Mutating a minibinder against an Eimeriidae dynein light chain

The site on this cytoplasmic dynein light chain from Eimeriidae posed a mixed chemical problem: hydrophobic patches on helices and a sheet to cover, a strand edge offering backbone hydrogen bonds, and charged side chains alongside both. All structures and changes in binding described here were computed, not measured.

Target sequence: MTSSQSEVDDVLRVWLASNPSVVGYVVINTDGIPIRHHEKLSRERAVHYTALLTSFCAKARQCMRELFTTDGELTTVRLRTKEGLEFITCQLISGYALIAIQNCTEKPYDNGDASQSAAPEGQEA

Starting binder sequence: DWKSLSRKERMRIVFPKMRELVKDDPVLKKLKDQSVVVEVGNPDINPYAKILAKVFRKLLKILGQ

Here is the predicted structure of the unmutated complex.
Amino acid sequence: MTSSQSEVDDVLRVWLASNPSVVGYVVINTDGIPIRHHEKLSRERAVHYTALLTSFCAKARQCMRELFTTDGELTTVRLRTKEGLEFITCQLISGYALIAIQNCTEKPYDNGDASQSAAPEGQEA
Amino acid sequence: DWKSLSRKERMRIVFPKMRELVKDDPVLKKLKDQSVVVEVGNPDINPYAKILAKVFRKLLKILGQ
Repeated sequence: MTSSQSEVDDVLRVWLASNPSVVGYVVINTDGIPIRHHEKLSRERAVHYTALLTSFCAKARQCMRELFTTDGELTTVRLRTKEGLEFITCQLISGYALIAIQNCTEKPYDNGDASQSAAPEGQEA
Repeated sequence: DWKSLSRKERMRIVFPKMRELVKDDPVLKKLKDQSVVVEVGNPDINPYAKILAKVFRKLLKILGQ
């Protein structure tokens, strides 16, 4: 039954071709184990990002639960590092997760709320 | 209520709380030495998150979810 693995690879390939800003990814199963990762990521890095981002998502879910009465809607968490990488994680509450690592460095989030009027220029500067 | 808040209000409330939660976590502590920007929200607002959500749903179908 290798057809589902081949289909997974096809989806990932199309996604990477359509989104060159993506410089890494990790697919994580229901046990929190990375089952696929970007060719340019070592397994060590994939495991590291998995641990980091699943912990971060758990904290985000806790945050939503403590601040609001409804926390079941959290499906996506976005973390932006000082180096300009963005880690975007989609996760089901009790299921698979997908981490994308992107070079989305245009107009980094400034300190505080200094966004008076920002006109996004789309994909490229 | 989360949906009744603007994006600016969401970030104003969520960001300080996330910083508190991250600083106490043994794995996430090392993010303290870096500038951490946190956005938590529905993918319909962020274009990169929307794309990722579509990819994720395709993968879930293939993986039998």

The 65-residue binder began with its first helix and the following loop against the target helix spanning L52 to L67. Its strand paired with the target around R78 and R80, and its second helix lay across the target's sheet and N-terminal helix. Each step mutated the template, meaning the best design up to that point.

Step 1. Bearing E39Q, the binder was predicted to bind with about unchanged strength, and the mutation was not kept. Glutamate had made a salt bridge and a backbone hydrogen bond with target R78, whereas glutamine only grazed it. New packing elsewhere, including binder V37 against R78, may have compensated.

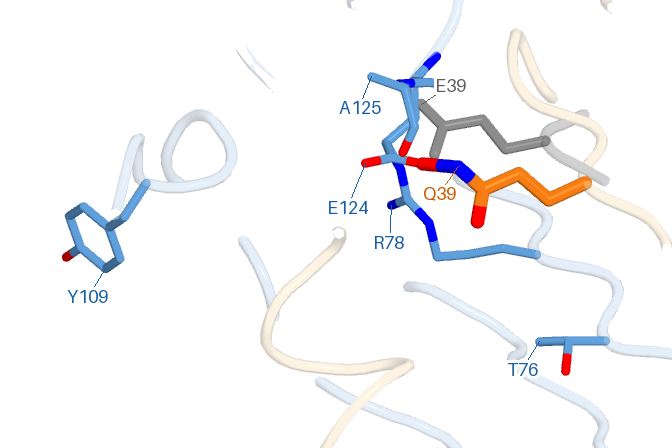
E39Q near target T76, R78 and Y109, with the old side chain gray, the new one orange and target residues blue. Throughout, dashed lines are the polar contacts of just the one model drawn; the text counts only contacts that most of the models share.

Step 2. On this prediction, A49G would make binding essentially no different, so the template stayed. Alanine in the second helix had only brushed target T76 and I88, and glycine made no lasting contact. The methyl group apparently contributed little.

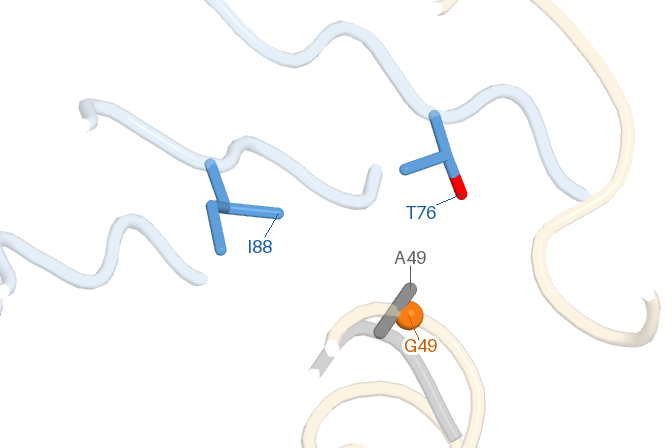
A49G beside target T76 and I88.

Step 3. The computed outcome of V36I was a complex of about the same stability, and valine was retained. The larger strand residue packed against target F56 and L79, where valine had made only marginal contacts. Binder L21 meanwhile lost target Q62 and C63, possibly cancelling the gain.

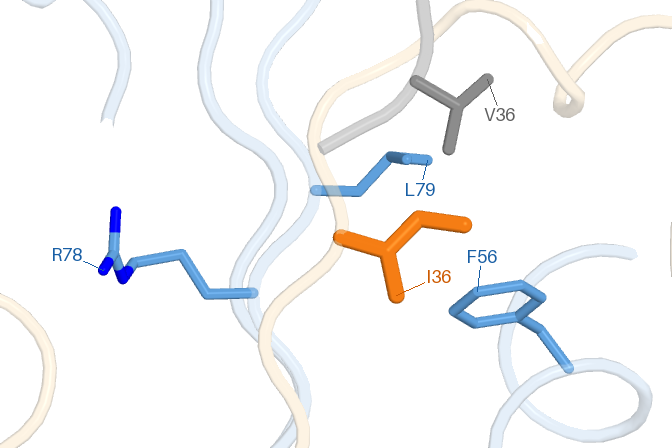
V36I with target F56, R78 and L79, the old binder laid onto the new pose.

Step 4. With E39Y+F56W+I62F, modelled binding was about as strong as before, and none was kept. On the strand, tyrosine rested against target R78 without the salt bridge or backbone bond. In the second helix, tryptophan met target L92, S94 and Y96 but gave up the sheet around C90 and L98, while binder F62 kept target S4 and lost E7 and V8. The pose shifted, and fresh contacts with target W15, V11 and Q102 may have offset these losses.

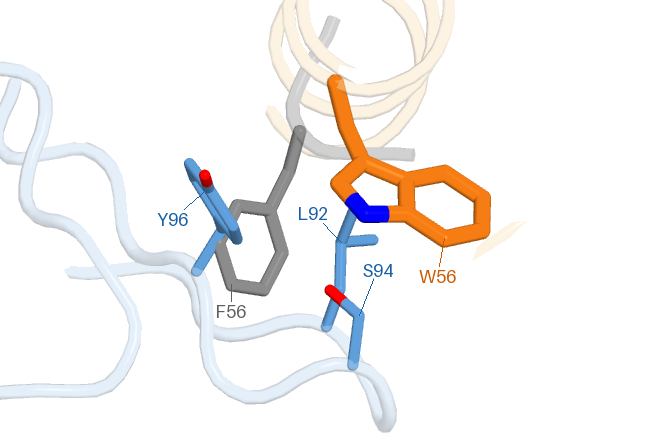
F56W with target L92, S94 and Y96, the old binder laid onto the new pose.

Step 5. D1G+L28Q+I51L was predicted to make binding far weaker and was discarded. Binder L28, in the loop after the first helix, had packed against target L52, S55, F56 and K59, while binder D1 and I51 had been peripheral. A polar amide on that largely hydrophobic patch was a plausible cause, but the mutant could not be placed reliably and no mutation was tested alone.

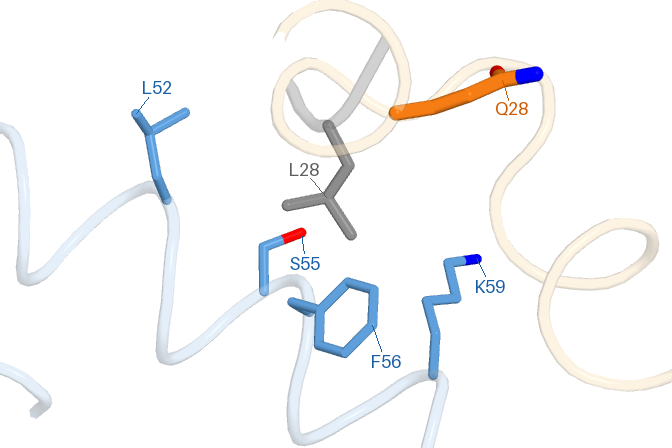
L28Q with target L52, S55, F56 and K59.

Step 6. The predicted outcome of D25L was a less stable complex, so aspartate stayed. This loop residue traded a salt bridge with target K59 for plain packing on target F56 and K59, and contacts with target S55, M64 and F68 lapsed elsewhere. The added hydrophobic surface apparently did not repay the lost charge and the rearrangement.

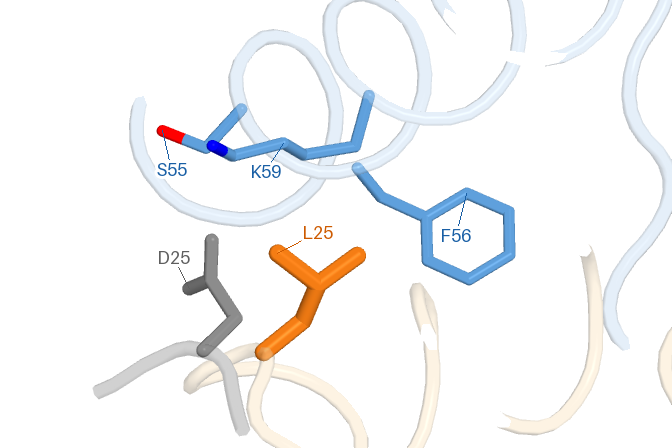
D25L beside target S55, F56 and K59.

Step 7. Bearing V40L+I45Y, the binder was predicted to bind more strongly and became the template. At the end of the strand, leucine kept valine's contact with target M64 and also reached T70 and T75. Binder position 45, in a loop, had no stable contact before or after. The longer reach was the more visible explanation, though an indirect effect of tyrosine remained possible.

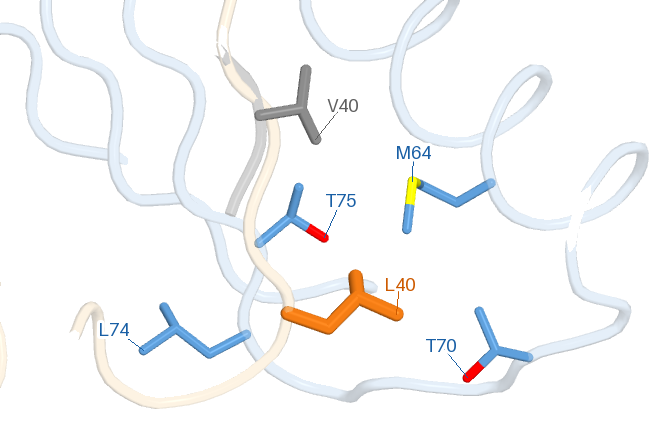
V40L with target M64, T70, L74 and T75, the old binder laid onto the new pose.

Step 8. On this prediction, L40M+Y48R+A53Y would make binding stronger, and all three were carried forward. Flexible methionine kept target M64 and moved onto G72, E73 and L74. In the second helix, arginine retained target Q102 and added salt bridges to E86 and E106, despite the like charges of target R78 and R80 nearby. Binder Y53 packed against target T75 and C90, where alanine had scarcely reached C90. The strand also gained hydrogen bonds to target T75. Better filling and charge pairing could both have helped, and their shares were not separated.

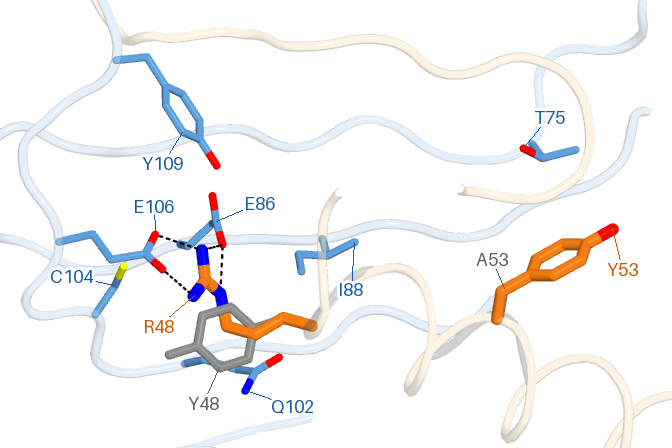
Y48R and A53Y with target T75, E86, Q102 and E106.

Step 9. In the model, R48L+L52V destabilized the complex, and the pair was dropped. Binder L48 still touched target Q102 but could form no salt bridges. Further along the second helix, the shorter valine kept target I88, L98 and A100 while losing W15 and C90. Either the lost charge or the reduced packing could have been responsible.

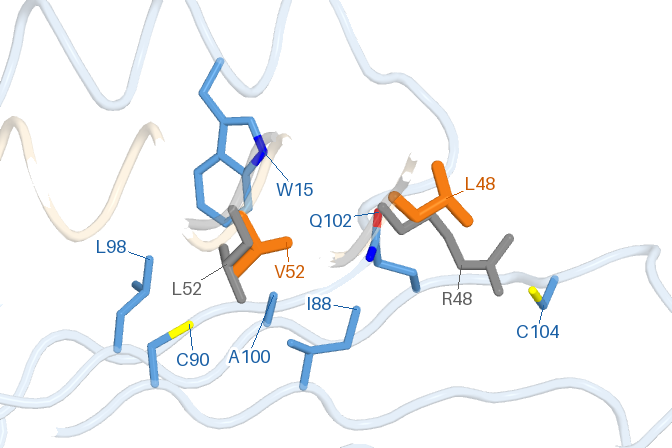
R48L and L52V with target W15, I88, C90, L98, A100 and Q102.

Step 10. With F15L+E39Y+L63R, the binder was expected to bind far less strongly, and the template stood. In the first helix, binder L15 lost phenylalanine's contact with target N111. The backbone of binder residue 39 paired with target R78 instead of T75 and T76, suggesting a slipped strand. Near the binder's end, arginine hardly reached the target, where leucine had packed against V8 and Y96. The cost could not be assigned to one mutation.

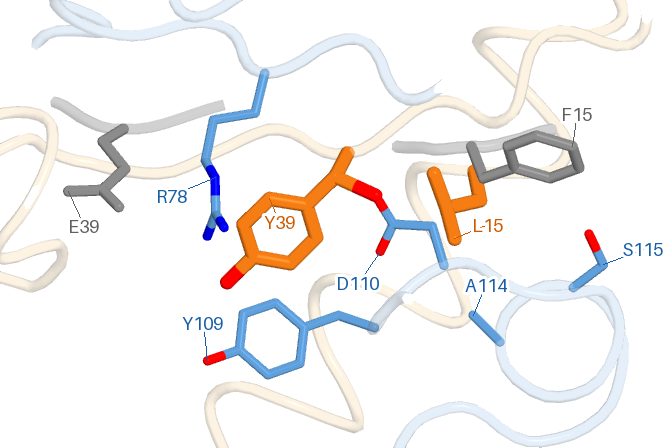
E39Y and F15L with target R78, Y109 and S115, the old binder laid onto the new pose.

Step 11. M18Q was predicted to make binding far weaker and was rejected. From the first helix, methionine had lain against target F56, K59, A60 and C63; glutamine only skimmed C63, and binder L21 and V22 lost target K59 too. Since the two side chains are similar in size, this single mutation suggested that the patch needed a nonpolar partner.

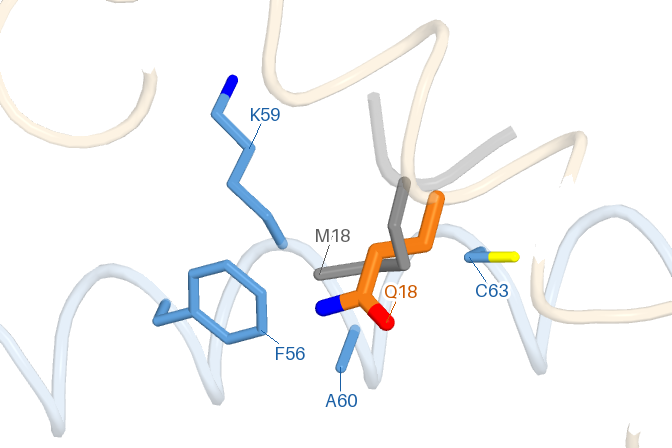
M18Q facing target F56, K59, A60 and C63.

Step 12. The computed outcome of L21V was a destabilized complex, so leucine remained. Valine held on to target K59 and C63 but fell short of Q62. Its shorter reach probably mattered, and its β-branching may also have suited the first helix less well.

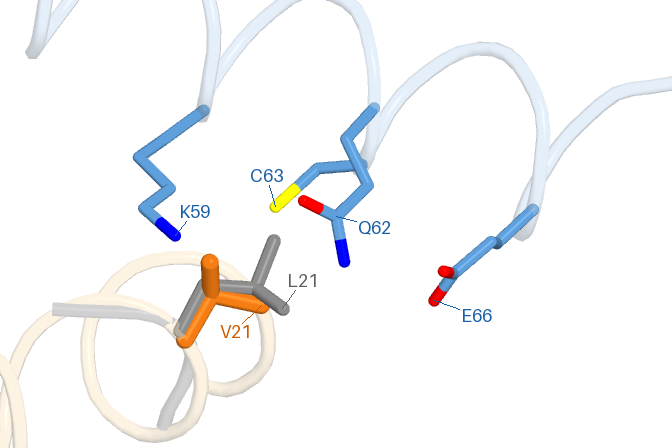
L21V with target K59, Q62, C63 and E66.

Step 13. Bearing L21F+V37L+L63K, the binder was predicted to bind much less strongly and was set aside. Phenylalanine kept leucine's partners and added target E66. Binder residue 37, however, left its backbone bond with target R78 to pack against target F56 and L79, and the pose shifted, with binder V38 now pairing with R78. Lysine lost leucine's packing on target V8 and Y96. The altered strand register and the charged helix end were both plausible causes.

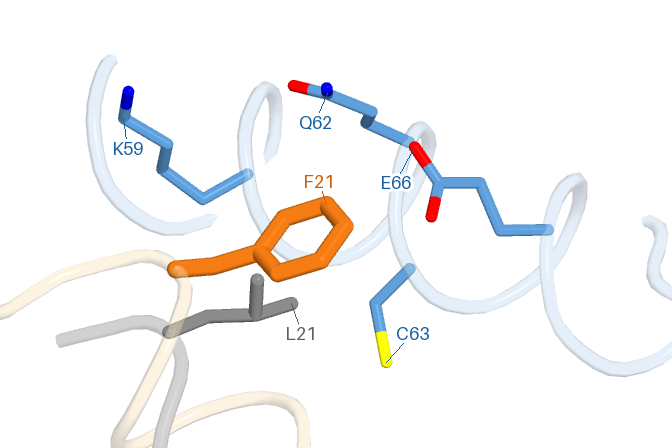
L21F with target K59, Q62, C63 and E66.

Step 14. On this prediction, I13L+F15L+L59Q would make binding far weaker, and none was adopted. In the first helix, residue 13 moved from target L67 to F68, and residue 15 lost target N111. In the second, glutamine kept target V8 but lost V11, while other residues of that helix lost sheet contacts. A polar group may have loosened this hydrophobic face, although F15L, shared with step 10, could also have contributed.

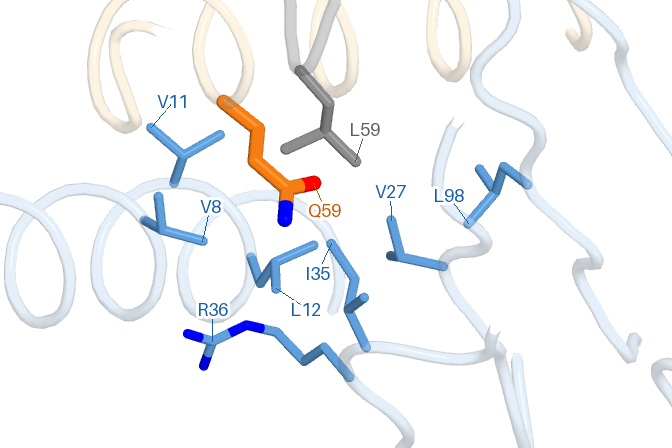
L59Q near target V8, V11, L12 and L98.

Step 15. The predicted outcome of V37T was a more stable complex, which made this the new template. Threonine preserved the backbone bond to target R78, and a further hydrogen bond to R78 replaced valine's packing on R78 and Y109. It probably suited the position by keeping a β-branched, strand-favoring shape while offering a hydroxyl to a polar neighbor.

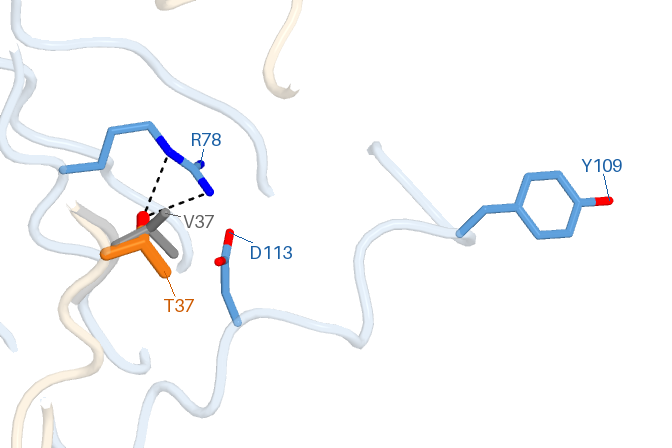
V37T beside target R78, Y109 and D113.

Step 16. With V38W+L60W, modelled binding was far weaker, and the template was kept. On the strand, valine had fitted among target M64, L74 and V77, whereas tryptophan lay against L79 instead. In the second helix, binder residue 60 moved from target Y96 to L92 and G95. Binder V22 and V36 also lost target F56. Excess bulk at one or both positions likely disturbed the fit.

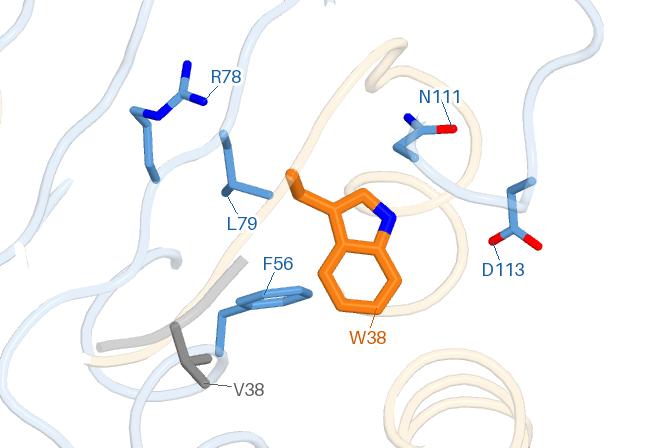
V38W with target F56, R78 and L79, the old binder laid onto the new pose.

Step 17. F56Y was predicted to make binding no different to speak of, so phenylalanine stayed in the second helix. Tyrosine kept the same packing on target C90, Q91, L92, Y96, A97 and L98 and added hydrogen bonds to the backbone of L92 and Y96. These may only have repaid the cost of removing water from the hydroxyl.

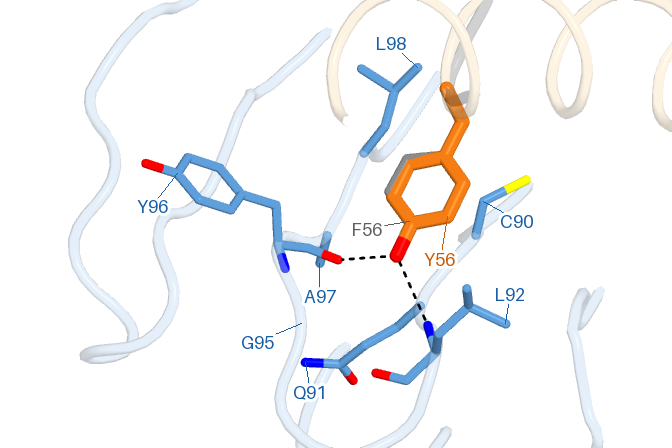
F56Y among target C90, Q91, L92, Y96, A97 and L98.

Step 18. In the calculation, Q34Y destabilized the complex, and it was not kept. Just before the strand, glutamine had touched target L79 and T81; tyrosine exchanged T81 for target F56. Despite some gains nearby, binder T37 lost its extra hydrogen bond to target R78, and the strand lost packing on target V77 and a bond to T75. The ring may have pulled the strand out of its preferred position.

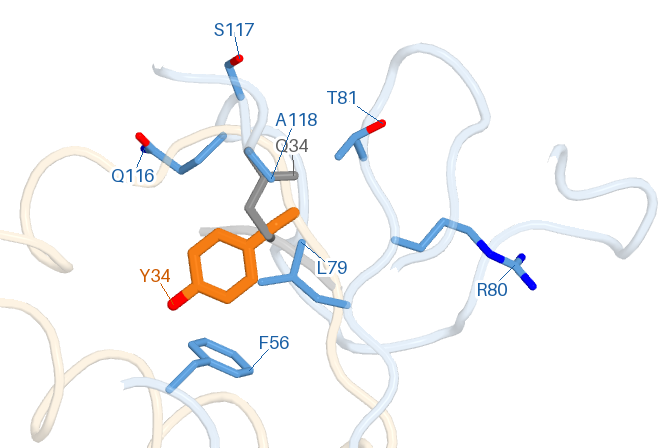
Q34Y with target F56, L79, R80 and T81.

Step 19. Bearing L52I, the binder was predicted to bind about as strongly, leaving the template unchanged. Isoleucine kept target I88 and A100 but lost W15, C90 and L98, so the contacts did not explain the result. This tolerance hinted that R48L mattered in step 9, though valine was never tried alone.

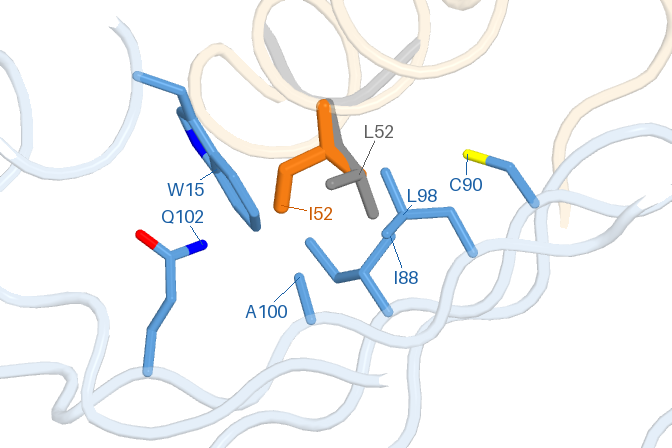
L52I with target W15, I88, C90, L98 and A100.

The best design was the template from step 15. It carried V37T+V40M+I45Y+Y48R+A53Y relative to the start and was predicted to bind far more strongly, with a confidently modelled interface.

Final binder sequence: DWKSLSRKERMRIVFPKMRELVKDDPVLKKLKDQSVTVEMGNPDYNPRAKILYKVFRKLLKILGQ

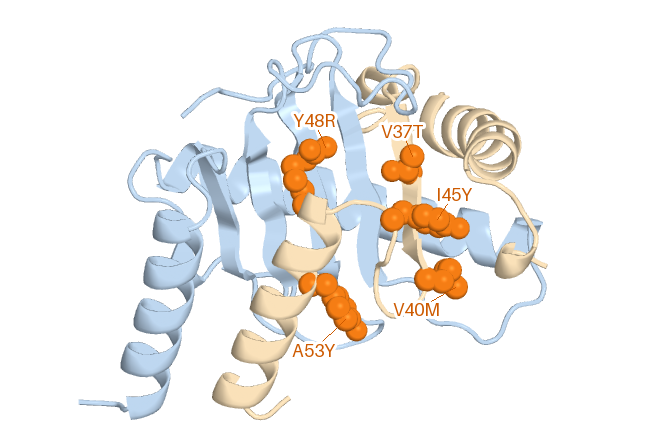
The whole final complex, with the target pale blue, the binder pale orange and side chains that differ from the start as orange spheres.

Against the target helix bearing F56 and C63, the predictions favored nonpolar side chains with enough reach. Binder M18 had the clearest support, followed by L21, while the case for L28 rested on a combined mutation. In the adjoining binder loop, aspartate was preferred to leucine at 25.

Along the target's strand edge, they favored backbone pairing from binder S35 to G41, with threonine at 37 facing target R78. Combined mutations pointed to a compact hydrophobic residue at binder position 38 and a longer one at 40. On the second helix, the favored design placed binder R48 by target E86 and binder Y53 against target T75 and C90. Binder L52, F56, L59 and L63 formed the hydrophobic face over the target's sheet and N-terminal helix, with isoleucine tolerated at 52 and tyrosine at 56.

The predictions argued against a polar residue at binder position 18, a shorter one at 21 and tyrosine at 34. Less certainly, because other mutations came with them, they disfavored polar or charged residues at 28, 59 and 63, leucine at 15, 37 and 48, and tryptophan at 38 and 60. Overall, they favored additions that preserved hydrophobic coverage and the extended strand pairing.